Mutating a minibinder against an XRE family transcriptional regulator

Target: MPYAFEGGICTDPVEGAIEITEAQYSEALAAIDDGKAVTIAGGFGIVTPIPPEEGGSANTDALTMPITRRQLRLTLVRNGIALASVETAIAAMPDGLAKEEAQIEWADASTFSRNHPTLLLIAAALGLTEAQVDAMWREAVTA

Starting binder, 65 residues: SSKFSLLEIILAAYVYFYKNPNKKSFKLGDSEYTFSPEKIEFMRKFFPYLPDELIEEAKKILKNN

In silico complex, binder last:
């Protein structure tokens, strides 16, 4: 029994994945071979990825604005990302100054820039694309 | 639910797709995971910035499964 998650498909259940039919699984495999992406926003779907240049309007106004710690946490939760998952990613870092700084920034920073090192690490650890982070940032600046 | 968390699966994918150009899927035990090309491209781009501890955990997951 196959499943879909944002950006992919799998053969076993995973937290956050939805159950799909065998026909949908085959459809997703063919679409991936054709360079397309899997989405589960609003149910199972296939989308053409947004090129970096097409995301340019997303990069100018909202992406230059810092967000507050409150806005960051609200947006993560609203997008189904548990705050504990973020804490786990930071806790898995090698012991040392970088880990301690990430823990401090996550807990205590008043604001975050779009390119904040701690956020880049979290996005990488959670497998988020640049387009996904940009979309979440647009949401966060108005939260 | 799964033997692995979503985070563990994503970390394993980072290592696997960095080591295996032109692949789009990998297995952990009997479970198969297939990723969209744009996520794989992002993973390859960001792989050099992952902390060594995360990479080593992902390698253990792949080796033992």
């Amino acid at each position: 029994m196959p499943y879909a998650f944002e950006g992919g498909i799998c053969t076993d259940p995973v937290e956050g994945a939805i159950e799909i039919t065998e026909a949908q699984y085959s459809e997703a495999l063919a679409a991936i071979d054709d360079g397309k992406a899997v989405t589960i926003a609003g149910g199972f779907g296939i989308v053409t990825p947004i090129p970096p240049e097409e995301g340019g309007s997303a990069n100018t106004d909202a992406l230059t604005m810092p967000i507050t710690r409150r806005q960051l946490r609200l947006t993560l939760v609203r997008n189904g990302i548990a705050l504990a998952s973020v804490e786990t990613a930071i806790a898995a870092m090698p012991d040392g100054l970088a880990k301690e700084e990430a823990q401090i920034e996550w807990a205590d920073a008043s604001t975050f820039s779009r390119n904040h090192p701690t956020l880049l690490l979290i996005a990488a650890a959670l497998g988020l694309t640049e387009a996904q982070v940009d979309a979440m940032w647009r949401e966060a600046v108005t939260a | 639910s799964s033997k692995f968390s979503l985070l563990e699966i994503i970390l394993a994918a980072y290592v696997y797709f960095y080591k295996n150009p032109n692949k789009k899927s990998f297995k952990l035990g009997d479970s198969e995971y297939t990723f969209s090309p744009e996520k794989i491209e992002f993973m390859r781009k960001f792989f050099p910035y992952l902390p060594d501890e995360l990479i080593e955990e992902a390698k253990k997951i792949l080796k033992n499964n």

The binder's second strand paired with the target's backbone at G7, I9 and T11. Its first helix lay against target V14, while its second reached target P49, L120, A124 and E130. All structures and binding outcomes here were computed, and none was measured. Mutated positions belong to the binder, and "the parent" means the best design up to that point.

1. I10→T was predicted to be harmless. The first-helix isoleucine had only grazed target A124, and the smaller, more polar threonine settled against it. That closer contact brought no clear advantage, so the parent stayed.

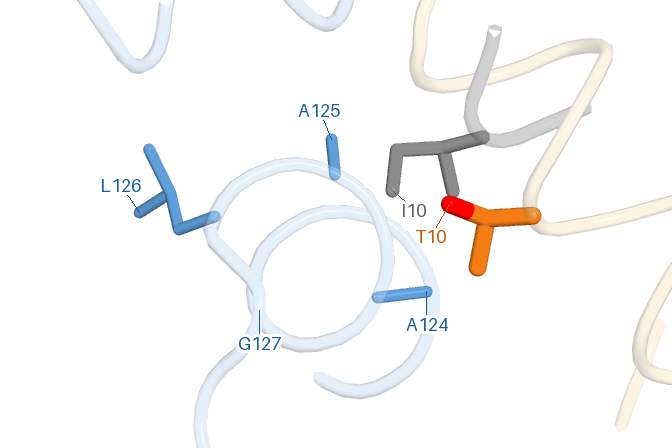
I10→T near target A124 and A125, with the old side chain gray, the new one orange and target residues blue. The close-ups each come from a single predicted structure, whose polar contacts are dashed; the description keeps to bonds found in a majority of the models.

2. S31→L/E32→T/T34→E/F42→T left predicted binding about the same and was not kept. L31 still touched target D12 but lost serine's hydrogen bond, and T42 still met target E130. Positions 32 and 34 kept their backbone bonds to target T11 and I9, which may explain the tolerance, since strand pairing uses main-chain atoms.

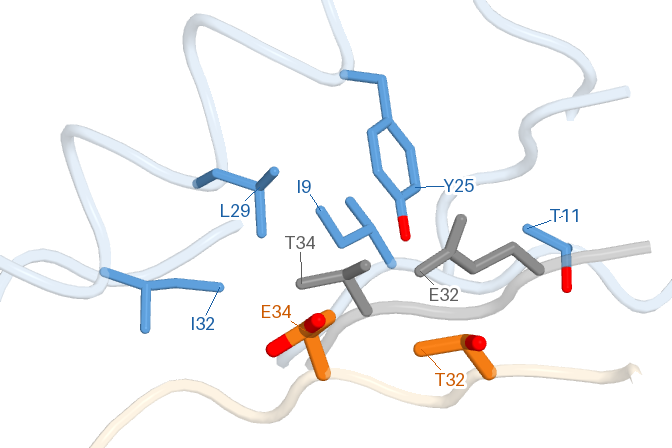
T34→E and E32→T with target I9, T11, Y25, L29 and I32.

3. E32→L was also predicted to be harmless, and the parent was retained. Leucine preserved the backbone pairing with target T11, suggesting that the glutamate's charge contributed little.

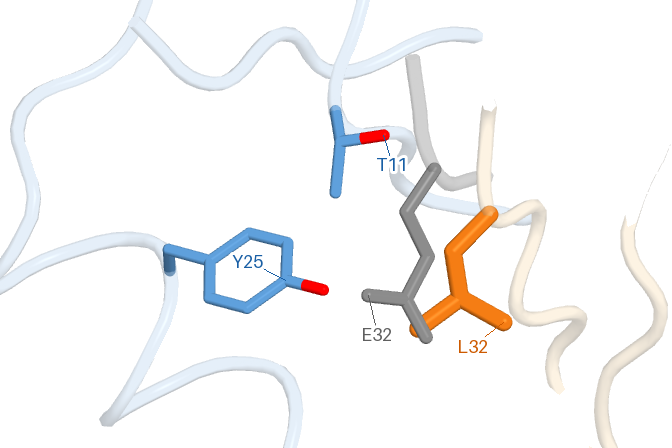
E32→L beside target T11 and Y25.

4. F42→Q made no real difference to the predicted stability of the complex. The second-helix phenylalanine had rested against target E130, whereas glutamine found no lasting partner. The ring seemed dispensable in this parent, which stayed.

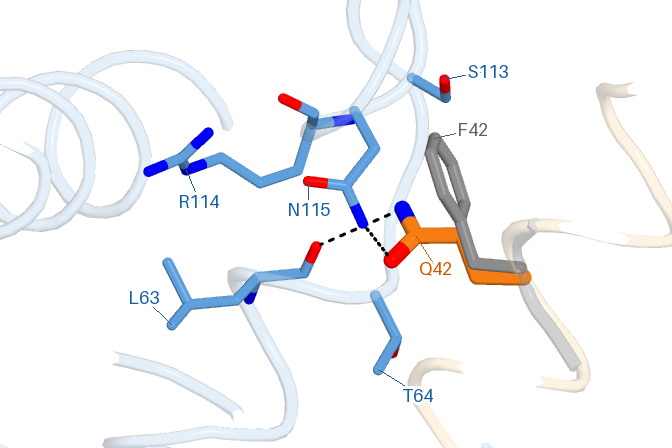
F42→Q with target L63, T64, R114 and N115, the old binder laid onto the new pose.

5. F42→H came out neutral in the prediction and was not adopted. Histidine lost the contact with target E130, and binder K39 lost its hydrogen bond to the backbone of target E6. Neither appeared essential.

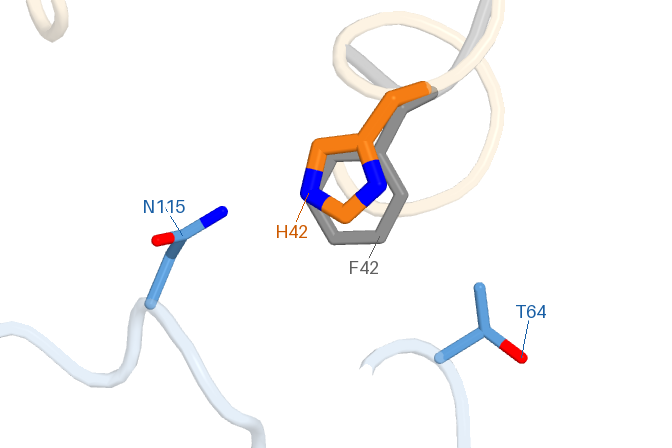
F42→H with target T64 and N115, the old binder laid onto the new pose.

6. L7→F/S36→L/K39→M/F42→Y was predicted to destabilize the complex greatly and was dropped. F7 reached target M93 and L121, and Y42 stayed against target E130. However, L36 lost serine's hydrogen bonds to the backbone of target G7 and V38, and M39 lost the bond to target E6. Bulk in the loop at 36 may have hurt, but no mutation was isolated.

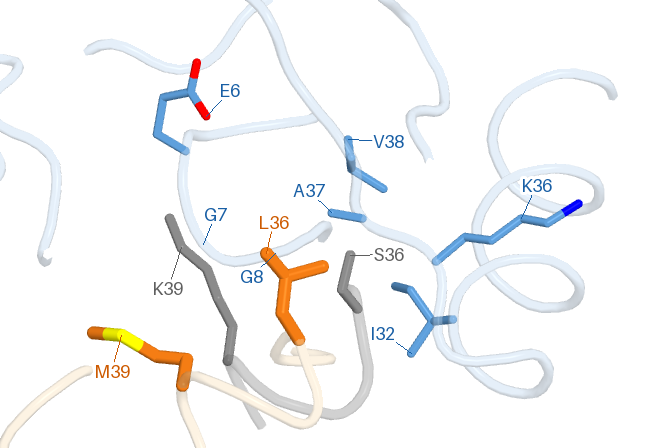
S36→L and K39→M near target E6, G7, I32, A37 and V38.

7. S2→P/S36→G/P37→K/F46→Y was predicted to be harmless overall, leaving the parent in place. P2 added contact with target P13, and Y46 traded target A124 for a hydrogen bond to E130. K37 lost proline's contacts with target I32 and G35, while G36 kept only the backbone pairing with target G7. Serine's hydroxyl was therefore expendable, at least in this combination.

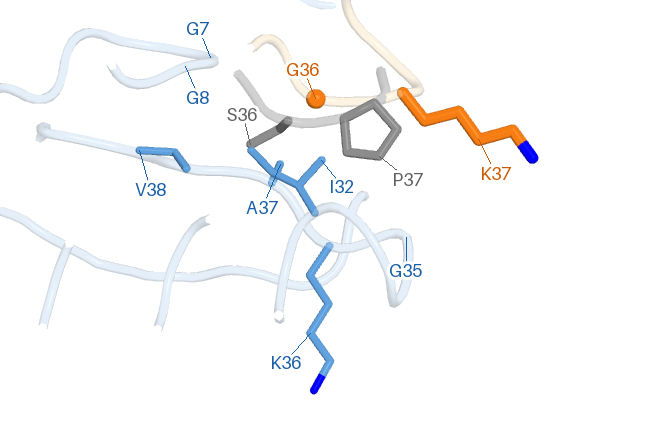
S36→G and P37→K near target G7, I32, G35, A37 and V38.

8. L6→I/Y33→R/E38→F/K45→E was predicted to be very harmful and was discarded. R33 formed a salt bridge with target D12, but the binder shifted. Position 6 moved from target V14 to V77 and R78, position 38 moved from target P49 to G7 and A37, and E45 only brushed target Q132. The new salt bridge evidently could not compensate for the rest.

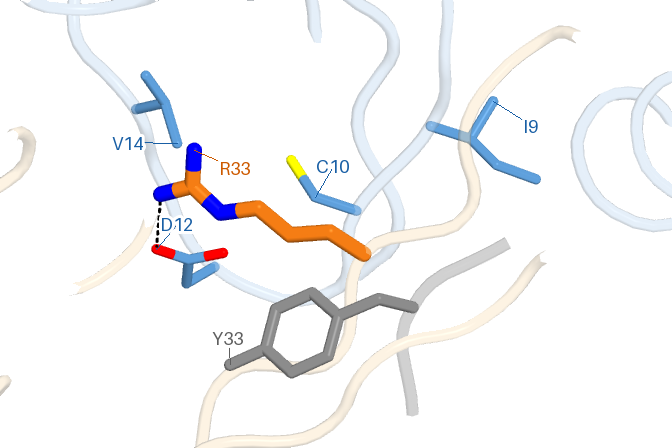
Y33→R with target I9, C10, D12 and V14.

9. K39→Q was predicted to stabilize the complex greatly and became the parent. Lysine, in the second helix, had touched target G7 and hydrogen-bonded to the backbone of E6. Glutamine instead lay against target T129 and bonded to the backbone of E130. Binder S2 and Y33 also took over from S31 in bonding to target D12. A shorter, neutral amide may fit better between these two stretches of the target.

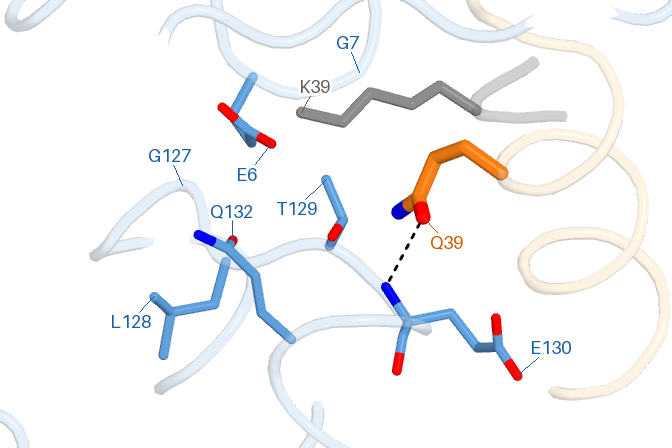
K39→Q with target E6, G7, T129 and E130.

10. L6→E/I9→V/E32→K/S36→E was predicted to destabilize the complex severely and was dropped. The parent's I9 had touched target V14, and its S36 had nestled by target G7 and A37. The mutant could not be placed reliably on the target, so contacts could not show which mutation was responsible.

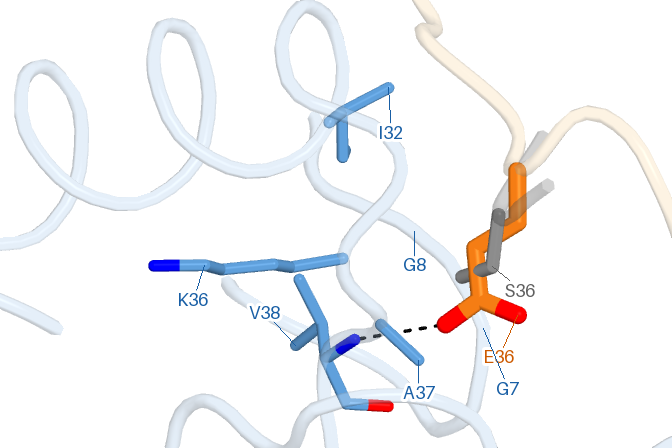
S36→E with target G7, I32, A37 and V38.

11. L7→I/E38→F/F46→N/L54→Q was predicted to be harmful, so the parent stayed. I7 moved from target A125 to A89, M93 and L121, and F38 removed a negative charge near target E130. But N46 gave up target N115 while bonding to E130, Q54 lost target P94 and A98, and binder Q39 lost its hold on target T129 and E130. Replacing two hydrophobic side chains with polar ones may have outweighed the gains.

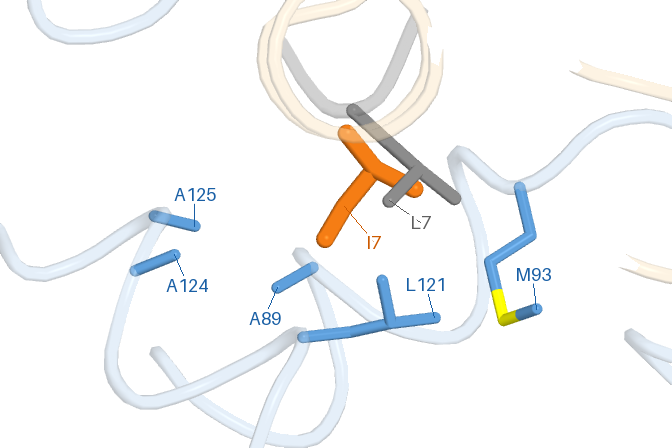
L7→I among target A89, M93, L121, A124 and A125.

12. Y14→L carried a large predicted penalty and was not kept. This first-helix tyrosine had only skimmed target L120, and leucine only skimmed L121, so direct contacts hardly explained the result. The ring may have helped position the binder, since S2 and Y33 both lost their bonds to target D12.

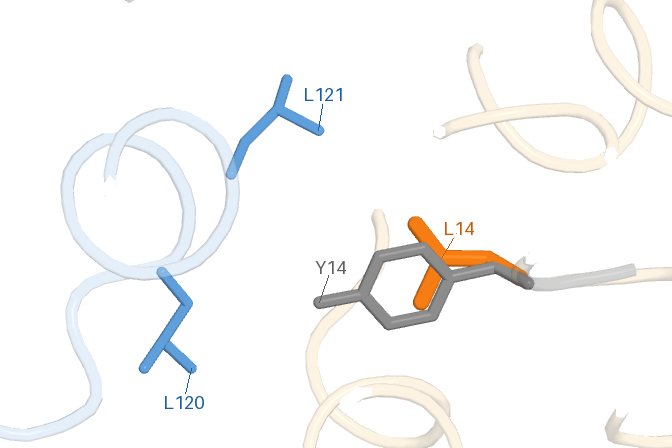
Y14→L beside target L120 and L121.

13. Y49→W was predicted to be very harmful and was rejected. Tyrosine, at the end of the second helix, had both touched and hydrogen-bonded to target N115. Tryptophan added contact with target L120 but lost that bond, suggesting that a well-placed hydroxyl mattered more than a larger ring.

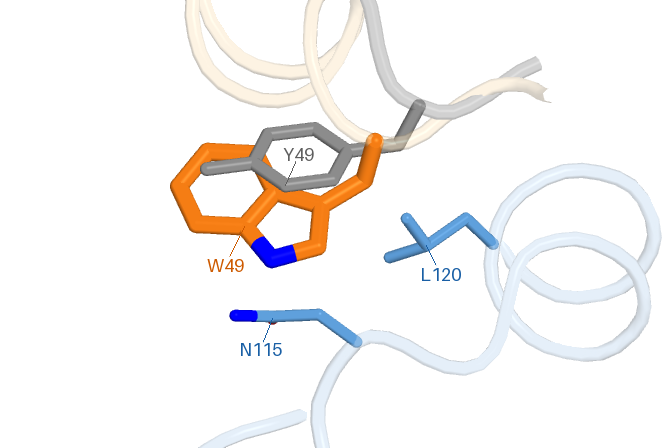
Y49→W beside target N115 and L120.

14. T34→V was predicted to destabilize the complex sharply, and the parent stayed. Valine is nearly threonine's shape, and it kept both the backbone pairing with target I9 and the contacts with I9, L29 and I32. Binder S36 lost its close fit against target G7 and Q39 lost target T129, but the local contacts did not explain so large a penalty.

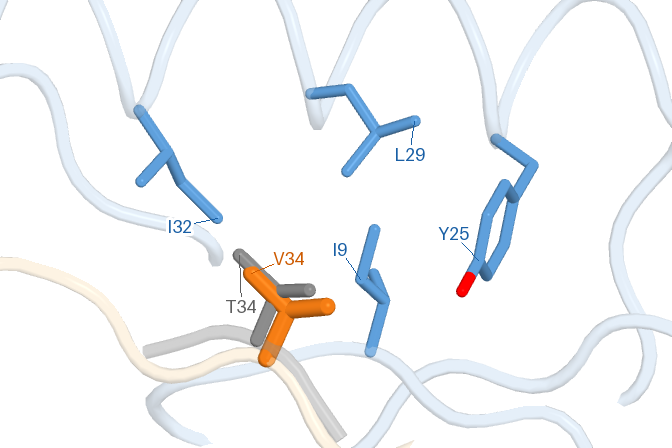
T34→V with target I9, Y25, L29 and I32.

15. L6→R/K24→E/Y33→F/F46→H was predicted to be harmful and was set aside. R6 gained a hydrogen bond to the backbone of target A125, and H46 gained one to target E130. However, F33 lacked the hydroxyl that had bonded to target D12, and E24 turned a salt bridge with target D33 into a meeting of like charges. Both were plausible costs, though neither was tested alone.

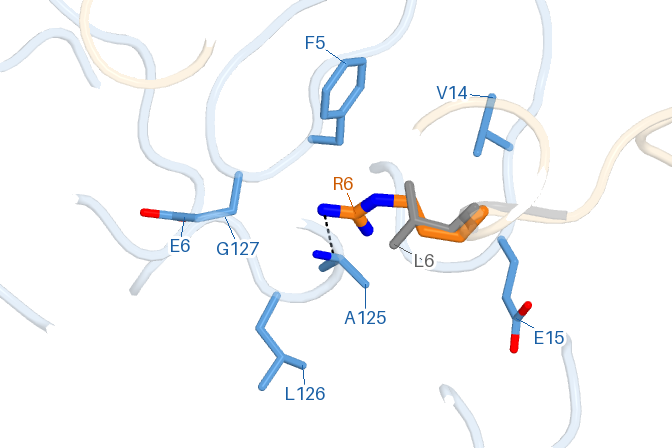
L6→R near target F5, V14, E15 and A125.

16. T34→I/E38→Q/E53→S/L54→M was predicted to stabilize the complex and became the parent. I34 kept the strand pairing and the contacts with target I9 and L29. Q38 removed the like charge near target E130 and bonded to the backbone of target G35. In the third helix, S53 hydrogen-bonded to target E101, and M54 lay against target P117 and L121. Binder Q39 lost its contacts with target T129 and E130. Less negative charge may suit this acidic target, but the credit belonged to the set.

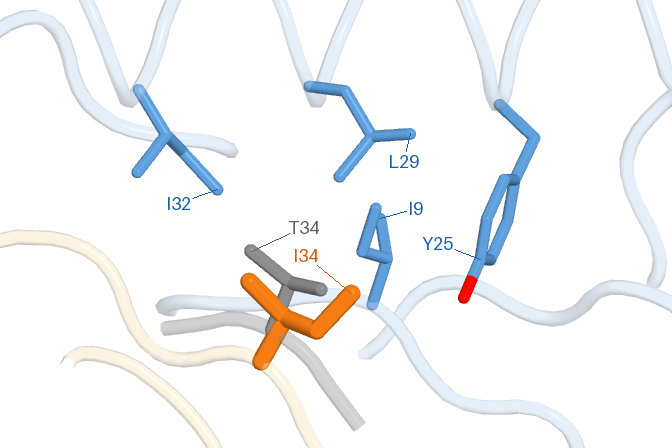
T34→I with target I9, Y25, L29 and I32.

17. L7→I was predicted to be harmless and was not carried forward. Isoleucine kept target M93 and L121 while exchanging A89 and I90 for A92. In this parent, the hydrophobic patch seemed to accept either isomer.

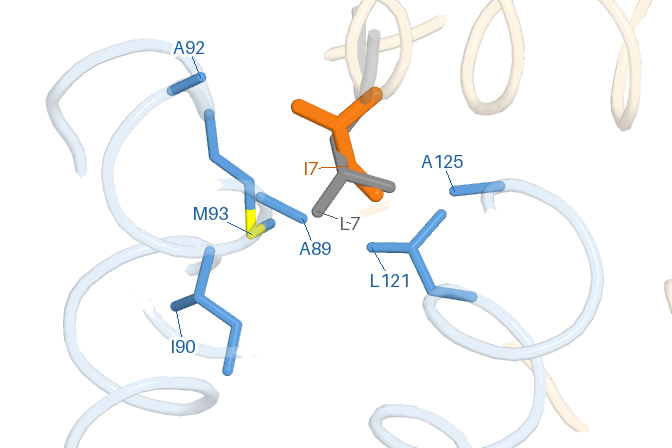
L7→I among target A89, I90, A92, M93 and L121.

18. E32→M/F35→N/F46→S/L50→M was predicted to destabilize the complex greatly and was dropped. M32 preserved the pairing with target T11, but N35 lost the ring's firm contact with target F5. S46 kept target L120 while losing N115 and E130, and M50 gave up target L120 and scarcely reached P117. Lost hydrophobic packing was the likely cost, although its source was not isolated.

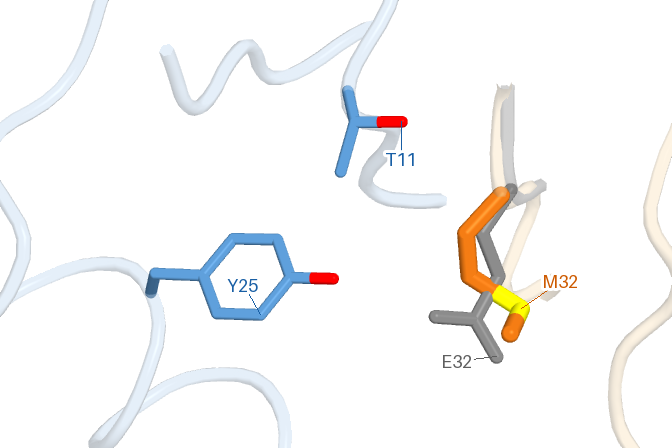
E32→M beside target T11 and Y25.

The best design overall was mutant 16, which carried T34→I/E38→Q/K39→Q/E53→S/L54→M and was predicted to bind far better than the start.

Final binder: SSKFSLLEIILAAYVYFYKNPNKKSFKLGDSEYIFSPQQIEFMRKFFPYLPDSMIEEAKKILKNN

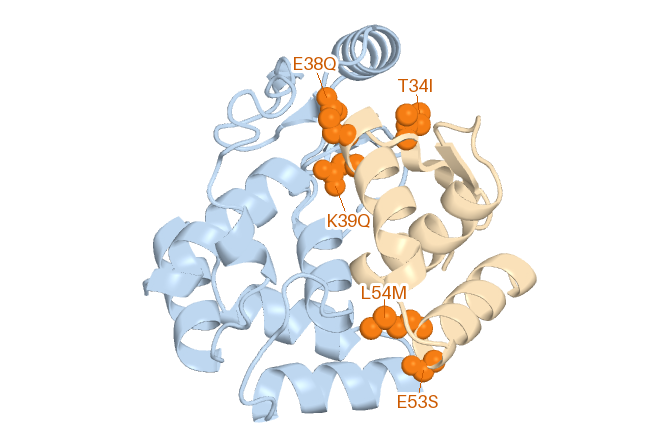
The final complex, with the target pale blue, the binder pale orange and side chains that differ from the start as orange spheres.

The predictions favored a binder that paired its backbone at 32, 34 and 36 with target T11, I9 and G7, and covered the target's helices with hydrophobic side chains. These included leucine or isoleucine at 7 against target M93 and L121, and F46, L50 and M54 around target P117, L120 and L121. Single mutations gave the clearest support for glutamine at 39, tyrosine at 14 near target L120, and tyrosine at 49 bonding to target N115. Grouped mutations more tentatively favored a small residue at 36, aromatic rings at 35 and 46, Y33 by target D12, K24 by target D33, and neutral polar residues at 38 and 53.

Positions 10, 32 and 42 were tolerant in the starting binder. Position 34 was less predictable, since isoleucine appeared in the best design while valine alone was strongly disfavored. The predictions also argued against leucine at 14 and tryptophan at 49 and, less firmly, against bulk at 36, lost hydrophobic packing, and acidic side chains facing target D33 or E130.